# An antibody Fv against S-adenosylmethionine decarboxylase proenzyme

An arginine on a helix of the target, S-adenosylmethionine decarboxylase proenzyme from the TACK group, met both a serine and a tyrosine of the starting antibody's light chain. All structures and binding effects described here were computed, and none was tested by experiment.

Target sequence: MRREKGIHILLDLEGIEEKILDDSLYLNNLIDKVVKESGLKSFGTLYHKFVPQGFTSVTLLSASHISIHTWPEYGYIAADIFACEEPEKAVKAADILIRELKPKKVKKIIRRRGYIFTGYIVADRDGVSHRED

Starting Fv: VH: EVQLQESGPSLVKPSQTLSLTCSVTGDSIDDFQWSWIRKFPGNKLEYMGYILPDDYTYYHPSLKSRISITRDTSKNQYYLQLNSVTTEDTATYYCARDYYDYWGQGTSVTVSS VL: DIVLTQSPATLSVTPGDSVSLSCRASQSISSSLHWYQQKSHESPRLLIKYATKSVSGIPSRFSGSGSGTDFTLSINSVETEDFGMYFCQQSLDYPYTFGGGTKLEIK

The two are predicted to dock like this:
Amino acid sequence: MRREKGIHILLDLEGIEEKILDDSLYLNNLIDKVVKESGLKSFGTLYHKFVPQGFTSVTLLSASHISIHTWPEYGYIAADIFACEEPEKAVKAADILIRELKPKKVKKIIRRRGYIFTGYIVADRDGVSHRED
Amino acid sequence: EVQLQESGPSLVKPSQTLSLTCSVTGDSIDDFQWSWIRKFPGNKLEYMGYILPDDYTYYHPSLKSRISITRDTSKNQYYLQLNSVTTEDTATYYCARDYYDYWGQGTSVTVSS
Amino acid sequence: DIVLTQSPATLSVTPGDSVSLSCRASQSISSSLHWYQQKSHESPRLLIKYATKSVSGIPSRFSGSGSGTDFTLSINSVETEDFGMYFCQQSLDYPYTFGGGTKLEIK
């Protein structure tokens, strides 16, 4: 049976020091820490550093992803954590991210994703063979 | 403004099931992590568990065999069920939202024959 | 389970005094520690999150410090409304746990 449900954690974090939101080395190390401490498994991170400032990354996980997008000029980061398995690890990952970034204001929304079935098979796992590690 | 309100019986007999309701206004229970916490006589606090929007539940290991947390999104309510209670389950029960910045007022439950 | 030990159990002070409340963890919890105030017949109120971060609407006389295993809640110039129970709580690992509390009372 395919995965039937999951959660999507959406974070809007404000009041973060501008320089850390433009520091690609710090942000990449932070993502590694979040993945390791939460017990999630990463298959890799793609990132892009913007001119004059800003950072975007997406980390592929064994059953989900983490993404972050920074606006250093506003002290703001948007992040999302999608978890199809072990939602408690996604909750932990979100908490670690908040702890380390030390935002003055947090908006956290947790939404249900996916379908619940009785007697059906939900087709489609895009990326069935796209794992890279 | 988010508000949480507990309701349910104040007295339950040993071996029965304790059932409590948390009524939420100001936000949807479909969007957040919703918890139950209890305070024993003597000011000991215990984090009992939570429910997520996909109905995933986490339970304190000592309660896992007896506890159930459920929700009804049409009523914007979530529920605590604790089976086979003993006098050691006498406590004030709180519902709370993640980061515990929104708490209900608490409801006092006594387990006594 | 991560045990949080709060000391002292009771702290008697005069309004205007500055005080420090201690919370010690049985293992490192980084900065994943939060402080609550609970007055008689009220629900807990979050004062400090992640050891040091202020909470909107909380008077500035409340501040937190520490990381790892040793944490302190400081109240600068205690006011009469501050008397009550204070709890620390960790969110590093399941099960989440609370300290046994410190009662702040009038001398």
């Amino acid at each position: 049976m395919r995965r039937e449900k999951g959660i999507h954690i959406l974070l809007d974090l404000e009041g973060i020091e501008e320089k850390i939101l433009d520091d690609s080395l710090y942000l990449n190390n932070l993502i590694d820490k979040v993945v390791k401490e939460s017990g999630l498994k990463s298959f890799g991170t793609l990132y892009h550093k913007f001119v004059p400032q800003g950072f975007t990354s997406v980390t592929l996980l064994s059953a989900s992803h983490i993404s972050i997008h920074t606006w250093p000029e506003y002290g703001y980061i948007a992040a999302d954590i999608f978890a199809c398995e072990e939602p408690e690890k996604a909750v932990k990952a979100a908490d670690i991210l908040i702890r380390e970034l030390k935002p003055k204001k947090v908006k956290k929304i947790i939404r249900r994703r996916g379908y619940i079935f009785t007697g059906y098979i939900v087709a489609d796992r895009d990326g069935v063979s796209h794992r890279e590690d | 403004e988010v508000q949480l309100q507990e309701s349910g019986p104040s007295l339950v007999k040993p071996s029965q099931t304790l059932s409590l309701t948390c009524s939420v206004t100001g936000d949807s229970i479909d969007d957040f992590q919703w918890s139950w916490i209890r305070k024993f006589p003597g000011n000991k606090l215990e984090y009992m568990g939570y429910i997520l929007p996909d109905d995933y539940t986490y339970y304190h290991p000592s309660l896992k065999s007896r506890i159930s947390i459920t929700r009804d999104t049409s009523k914007n309510q979530y529920y605590l069920q604790l089976n086979s209670v003993t006098t050691e389950d006498t406590a004030t029960y709180y519902c709370a939202r993640d980061y515990y910045d929104y708490w209900g007022q608490g409801t006092s439950v006594t387990v006594s024959s | 389970d991560i045990v949080l030990t709060q000391s002292p159990a009771t702290l008697s002070v005069t309004p205007g005094d500055s005080v420090s409340l201690s919370c010690r963890a049985s293992q490192s919890i980084s900065s994943s520690l939060h402080w609550y105030q609970q007055k008689s017949h009220e629900s807990p109120r979050l004062l400090i999150k992640y050891a040091t971060k202020s909470v909107s609407g909380i008077p500035s006389r409340f501040s937190g410090s520490g990381s790892g295993t040793d944490f302190t809640l400081s109240i600068n110039s205690v006011e009469t409304e501050d008397f009550g129970m204070y709890f620390c709580q960790q969110s590093l690992d399941y099960p989440y746990t609370f300290g046994g509390g410190t009662k702040l009372e009038i001398k």

Binder residues carry H: (heavy chain) or L: (light chain), and target residues have no prefix. Numbering is sequential along each chain.

The light chain faced that arginine, Arg99, and other helical residues from Glu88 onward. The heavy chain also reached the helix and covered the strands at Lys5 to Ile7 and Lys108 to Arg112. Each mutant was built on the baseline, the best design up to that point, and compared with it.

## 1. L:S31E

With L:S31E present, the binder's predicted hold on the target loosened sharply. L:Ser31 in CDR-L1 had only grazed Arg99, and the mutant could not be placed reliably. So faint a contact did not explain the loss, though glutamate may have been too large for the position. Serine stayed.

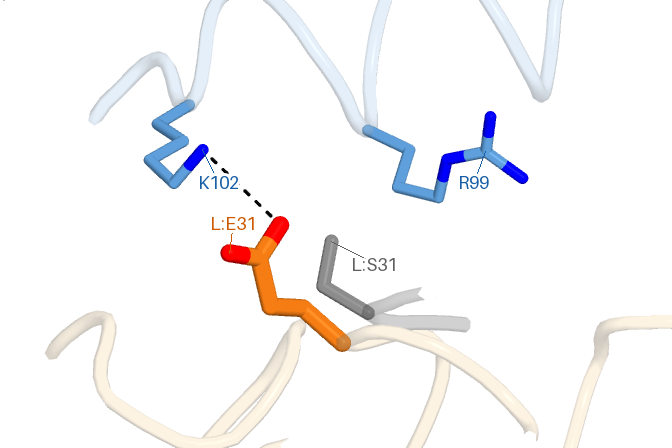
L:S31E beside Arg99 and Lys102, with the old side chain gray, the new one orange and target residues blue. Only one of the repeated predictions is pictured each time, with dashes for its possible hydrogen bonds; the description keeps to bonds found in a majority of the models.

## 2. L:S32T

Predicted binding by the L:S32T mutant trailed far behind the baseline's. L:Ser32 in CDR-L1 had hydrogen-bonded to Arg99, whereas threonine gave no dependable complex. Since both residues carry a hydroxyl, the added methyl probably crowded the site or misdirected that bond. The replacement was dropped.

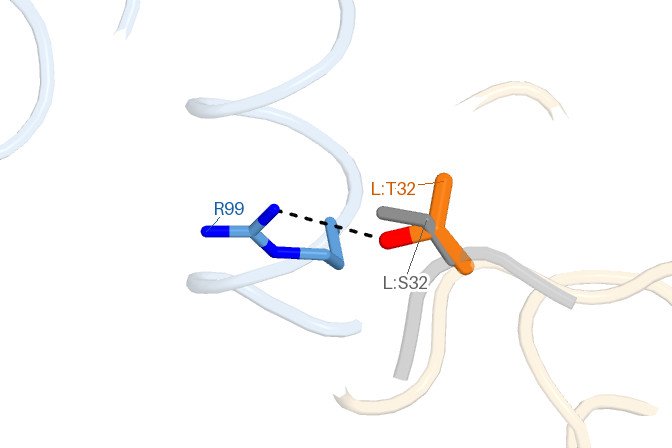
L:S32T beside Arg99.

## 3. H:D54Q and L:K53T

Swapped into the baseline, H:D54Q and L:K53T left computed binding about the same. In CDR-H2, H:Asp54 had rested against Lys5, Gly6, Ile7 and Arg112. Glutamine gave up Gly6 and Ile7 but hydrogen-bonded to Arg112 and the Arg113 backbone, while H:Tyr56 picked up Ile7. In CDR-L2, the shorter L:Thr53 hardly reached Lys102, against which L:Lys53 had packed. Gains and losses may have cancelled, and neither replacement was kept.

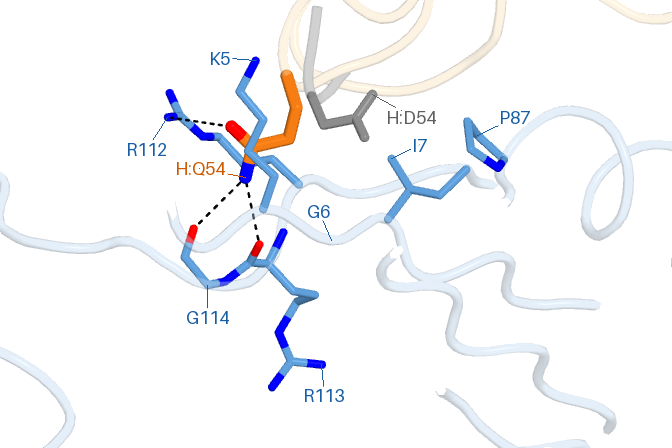
H:D54Q among Lys5, Gly6, Ile7, Arg112 and Arg113.

## 4. H:D31N and H:D54F

Against the baseline, the mutant with H:D31N and H:D54F lost heavily on predicted affinity. H:Asp31 in CDR-H1 had touched Ile109 and formed a salt bridge with Arg111, and H:Asp54 had lain by Lys5 and Arg112. No credible binding mode emerged. Removing acidic groups from this basic patch was a plausible cause, as was the phenyl ring's bulk, but neither replacement could be blamed alone. Both were discarded.

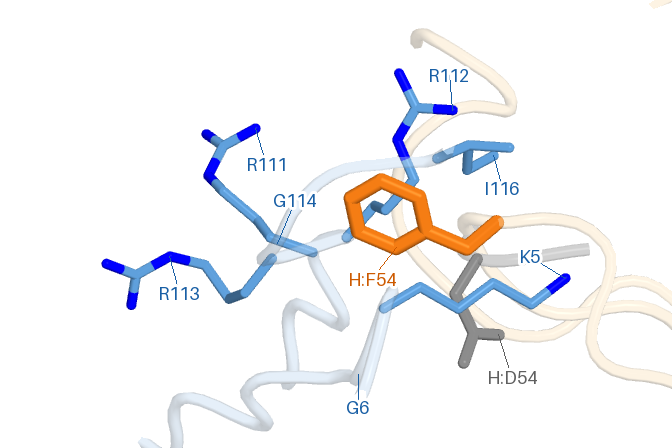
H:D54F, overlaid on the earlier design's pose, near Lys5, Gly6, Arg111 and Arg112.

## 5. L:Y50G

Once L:Y50G was present, the modelled grip weakened greatly. L:Tyr50 in CDR-L2 had lain against Ile98 and Arg99, and the mutant's placement was uncertain. An aromatic ring can cover both a branched hydrocarbon and an arginine side chain, so glycine presumably left that surface unsupported. Tyrosine stayed.

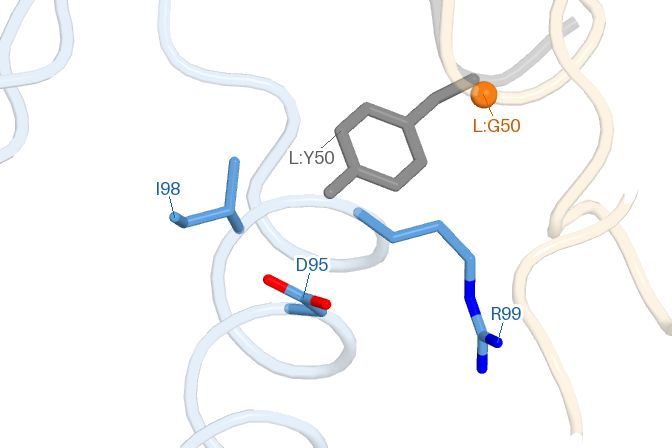
L:Y50G beside Asp95, Ile98 and Arg99.

## 6. H:F32V and H:D98R

Computed binding with H:F32V and H:D98R fell far short of the baseline's. H:Phe32 in CDR-H1 had covered Lys108 and Ile109, while H:Asp98 in CDR-H3 had skimmed Lys108 and Ile110. The mutant found no convincing fit. Lost aromatic packing, repulsion between the new arginine and Lys108, or both could have been responsible. The baseline stood.

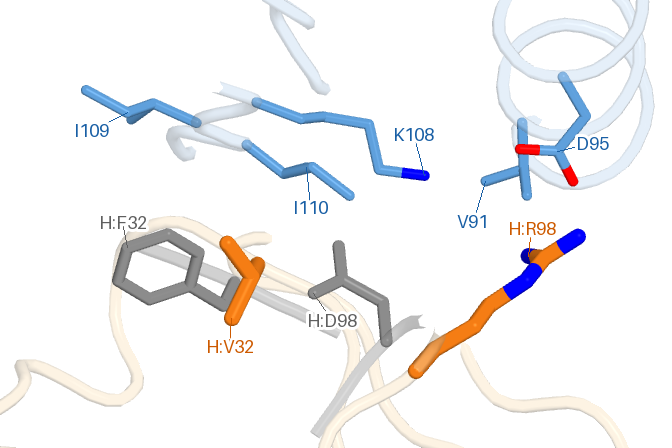
H:F32V and H:D98R, overlaid on the earlier design's pose, near Lys108, Ile109 and Ile110.

## 7. H:D55N

Introduced into the baseline, H:D55N did not appreciably alter predicted binding. This CDR-H2 residue exchanged a marginal contact with Lys5 for one with Glu4, suggesting that its charge mattered little. Elsewhere, H:Asp30 gained a salt bridge with Arg112 and H:Tyr99 lost its packing against Ile98. The replacement was not adopted.

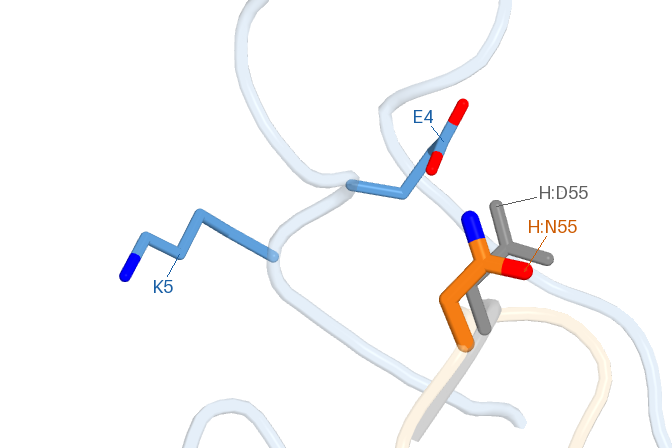
H:D55N beside Glu4 and Lys5.

## 8. H:D31E

Against the baseline, the H:D31E mutant won on predicted affinity. Glutamate preserved aspartate's contact with Ile109 and its salt bridge with Arg111, and added a backbone-to-backbone hydrogen bond with Ile110. The extra methylene may have let the main chain settle against the strand while the charges stayed paired. H:D31E entered the baseline.

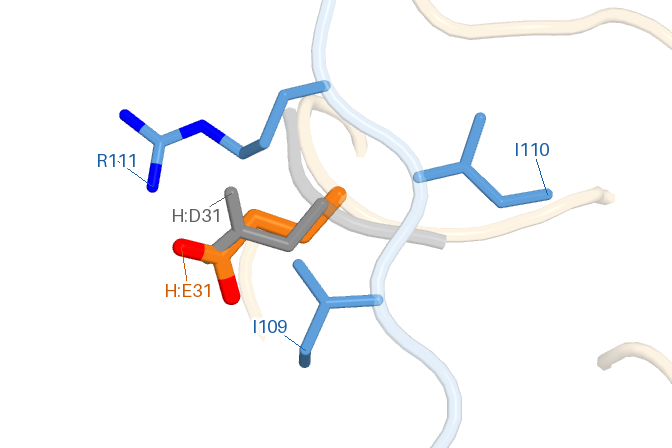
H:D31E beside Ile109, Ile110 and Arg111.

## 9. L:K53Q

With L:K53Q in place, the computed hold on the target tightened. L:Lys53 had packed against the similarly charged Lys102. Glutamine kept that contact and hydrogen-bonded to the Arg99 backbone. Threonine had also removed the charge, without benefit in mutant 3, so reach and hydrogen bonding seemed the likelier explanation, although that mutant carried a second replacement. L:K53Q was carried forward.

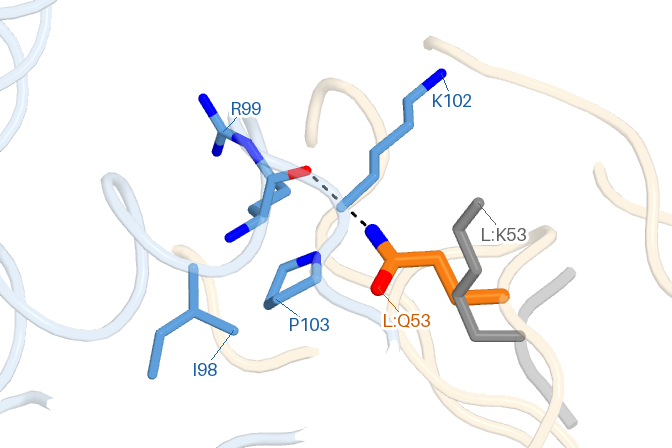
L:K53Q beside Ile98, Arg99, Lys102 and Pro103.

## 10. H:P53W

Modelled binding by the H:P53W mutant lagged far behind the baseline's. H:Pro53 in CDR-H2 had nestled against Ile110 and Arg112, and tryptophan yielded no trustworthy arrangement. The indole may not have fitted, or the loop may have depended on proline's rigidity. Proline stayed.

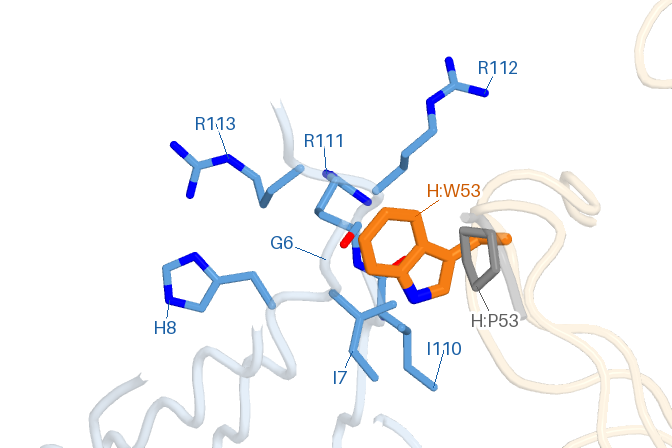
H:P53W, overlaid on the earlier design's pose, near Ile7, Ile110, Arg111 and Arg112.

## 11. H:Q33L

Swapped into the baseline, H:Q33L boosted predicted binding. H:Gln33 in CDR-H1 had only brushed Val91 and Ile110, whereas leucine packed against Val91. A hydrocarbon side chain probably suited this nonpolar patch better than an amide. The mutant became the baseline.

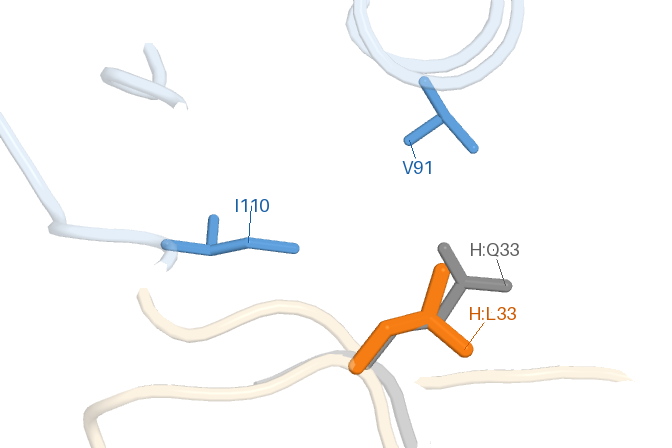
H:Q33L beside Val91 and Ile110.

## 12. H:P53E and L:Y50K

Compared with the baseline, the mutant carrying H:P53E and L:Y50K lost badly on computed affinity. Proline had fitted against Ile110 and Arg112, and tyrosine against Ile98 and Arg99. The new contacts could not be established. Flexible, charged side chains were probably poor substitutes for these rings, and Arg99 may have repelled lysine, but the effects could not be separated. Neither was retained.

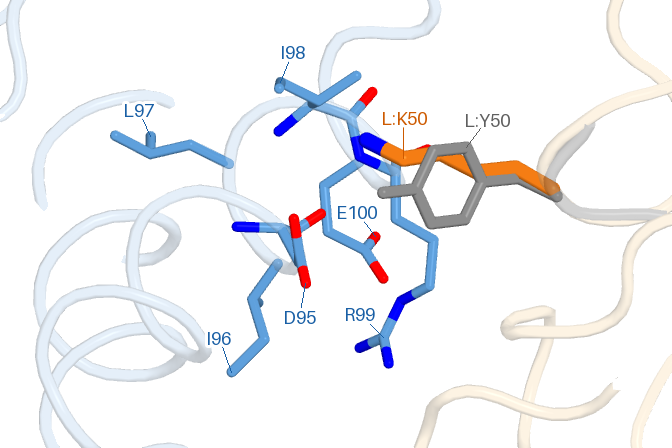
L:Y50K, overlaid on the earlier design's pose, near Asp95, Ile98 and Arg99.

## 13. L:Y50E

When L:Y50E was present, the predicted hold slackened severely. Tyrosine's packing against Ile98 and Arg99 gave way to a poorly defined complex. Glutamate might have paired with Arg99, but taken with the glycine and lysine mutants, the result suggested that the ring's broad surface mattered more than charge. The baseline was unchanged.

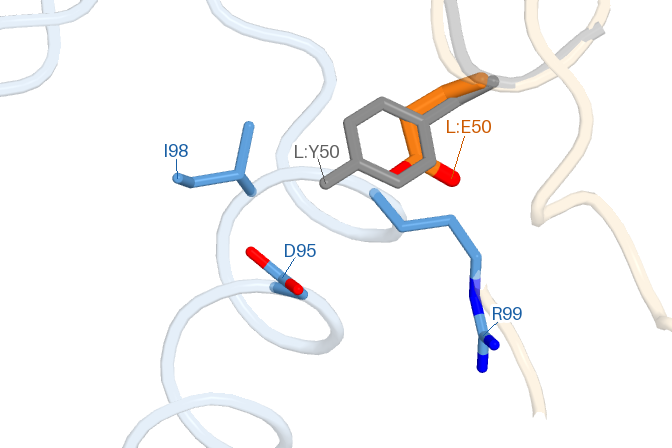
L:Y50E beside Asp95, Ile98 and Arg99.

## 14. L:Y94T

Predicted binding by the L:Y94T mutant resembled the baseline's. L:Tyr94 in CDR-L3 had leaned on Glu88, while threonine made no persistent target contact. That packing therefore appeared dispensable, but with nothing gained, tyrosine stayed.

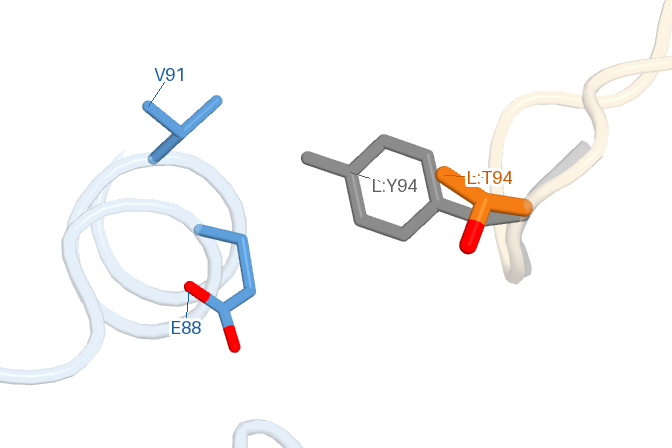
L:Y94T beside Glu88 and Val91.

## 15. H:Y58L and L:S31G

Added to the baseline together, H:Y58L and L:S31G improved computed binding. Before and after, the CDR-H2 position only grazed Glu88 and the CDR-L1 position only grazed Arg99. Elsewhere, L:Tyr50 gained packing against Asp95, L:Gln53 gained a hydrogen bond to the Ile98 backbone, and L:Tyr94 lost its contact with Glu88. Smaller side chains may have let the Fv reseat on the helix, though neither replacement was tested alone. Both were kept.

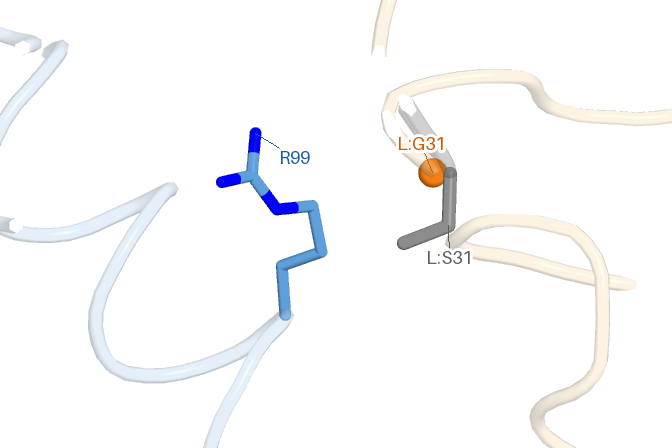
L:S31G beside Arg99.

## The resulting design

The best design combined H:D31E, H:Q33L, H:Y58L, L:S31G and L:K53Q. It was predicted to bind far better than the starting Fv, and its interface was modelled with confidence.

Final Fv: VH: EVQLQESGPSLVKPSQTLSLTCSVTGDSIDEFLWSWIRKFPGNKLEYMGYILPDDYTLYHPSLKSRISITRDTSKNQYYLQLNSVTTEDTATYYCARDYYDYWGQGTSVTVSS VL: DIVLTQSPATLSVTPGDSVSLSCRASQSISGSLHWYQQKSHESPRLLIKYATQSVSGIPSRFSGSGSGTDFTLSINSVETEDFGMYFCQQSLDYPYTFGGGTKLEIK

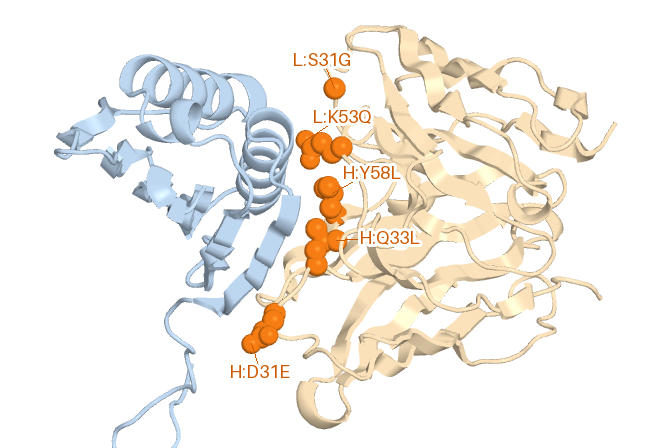
The whole final complex, with the target pale blue, the binder pale orange and side chains that differ from the start as orange spheres.

## What this target wanted from a binder

Along the strands, the predictions favored glutamate at H:31, pairing with Arg111 while its backbone bonded to Ile110, and compact H:Pro53 against Ile110 and Arg112. Nonpolar H:Leu33 joined H:Leu52 at Val91. Aromatic H:Phe32 covered Ile109 and acidic H:Asp98 paired with Lys108, although their contributions were never separated.

Along the helix, they favored aromatic L:Tyr50 over Asp95, Ile98 and Arg99, the small hydroxyl side chain of L:Ser32 at Arg99, and an amide at L:53 long enough to reach the target backbone. A small residue appeared to suit L:31. H:Tyr56, H:Tyr99 and L:Asp93 made polar contacts with Glu88, Asp95 and Lys92, respectively, but were never varied. H:55 and L:94 tolerated the replacements tried.

The predictions argued against replacing L:Tyr50 or H:Pro53 and against enlarging L:31 or L:32. They also disfavored the paired replacements that removed acidic groups near the basic strand residues while sharply changing side-chain bulk. A nearby arginine was not reason enough to add an acid, since glutamate at either L:31 or L:50 greatly weakened predicted binding.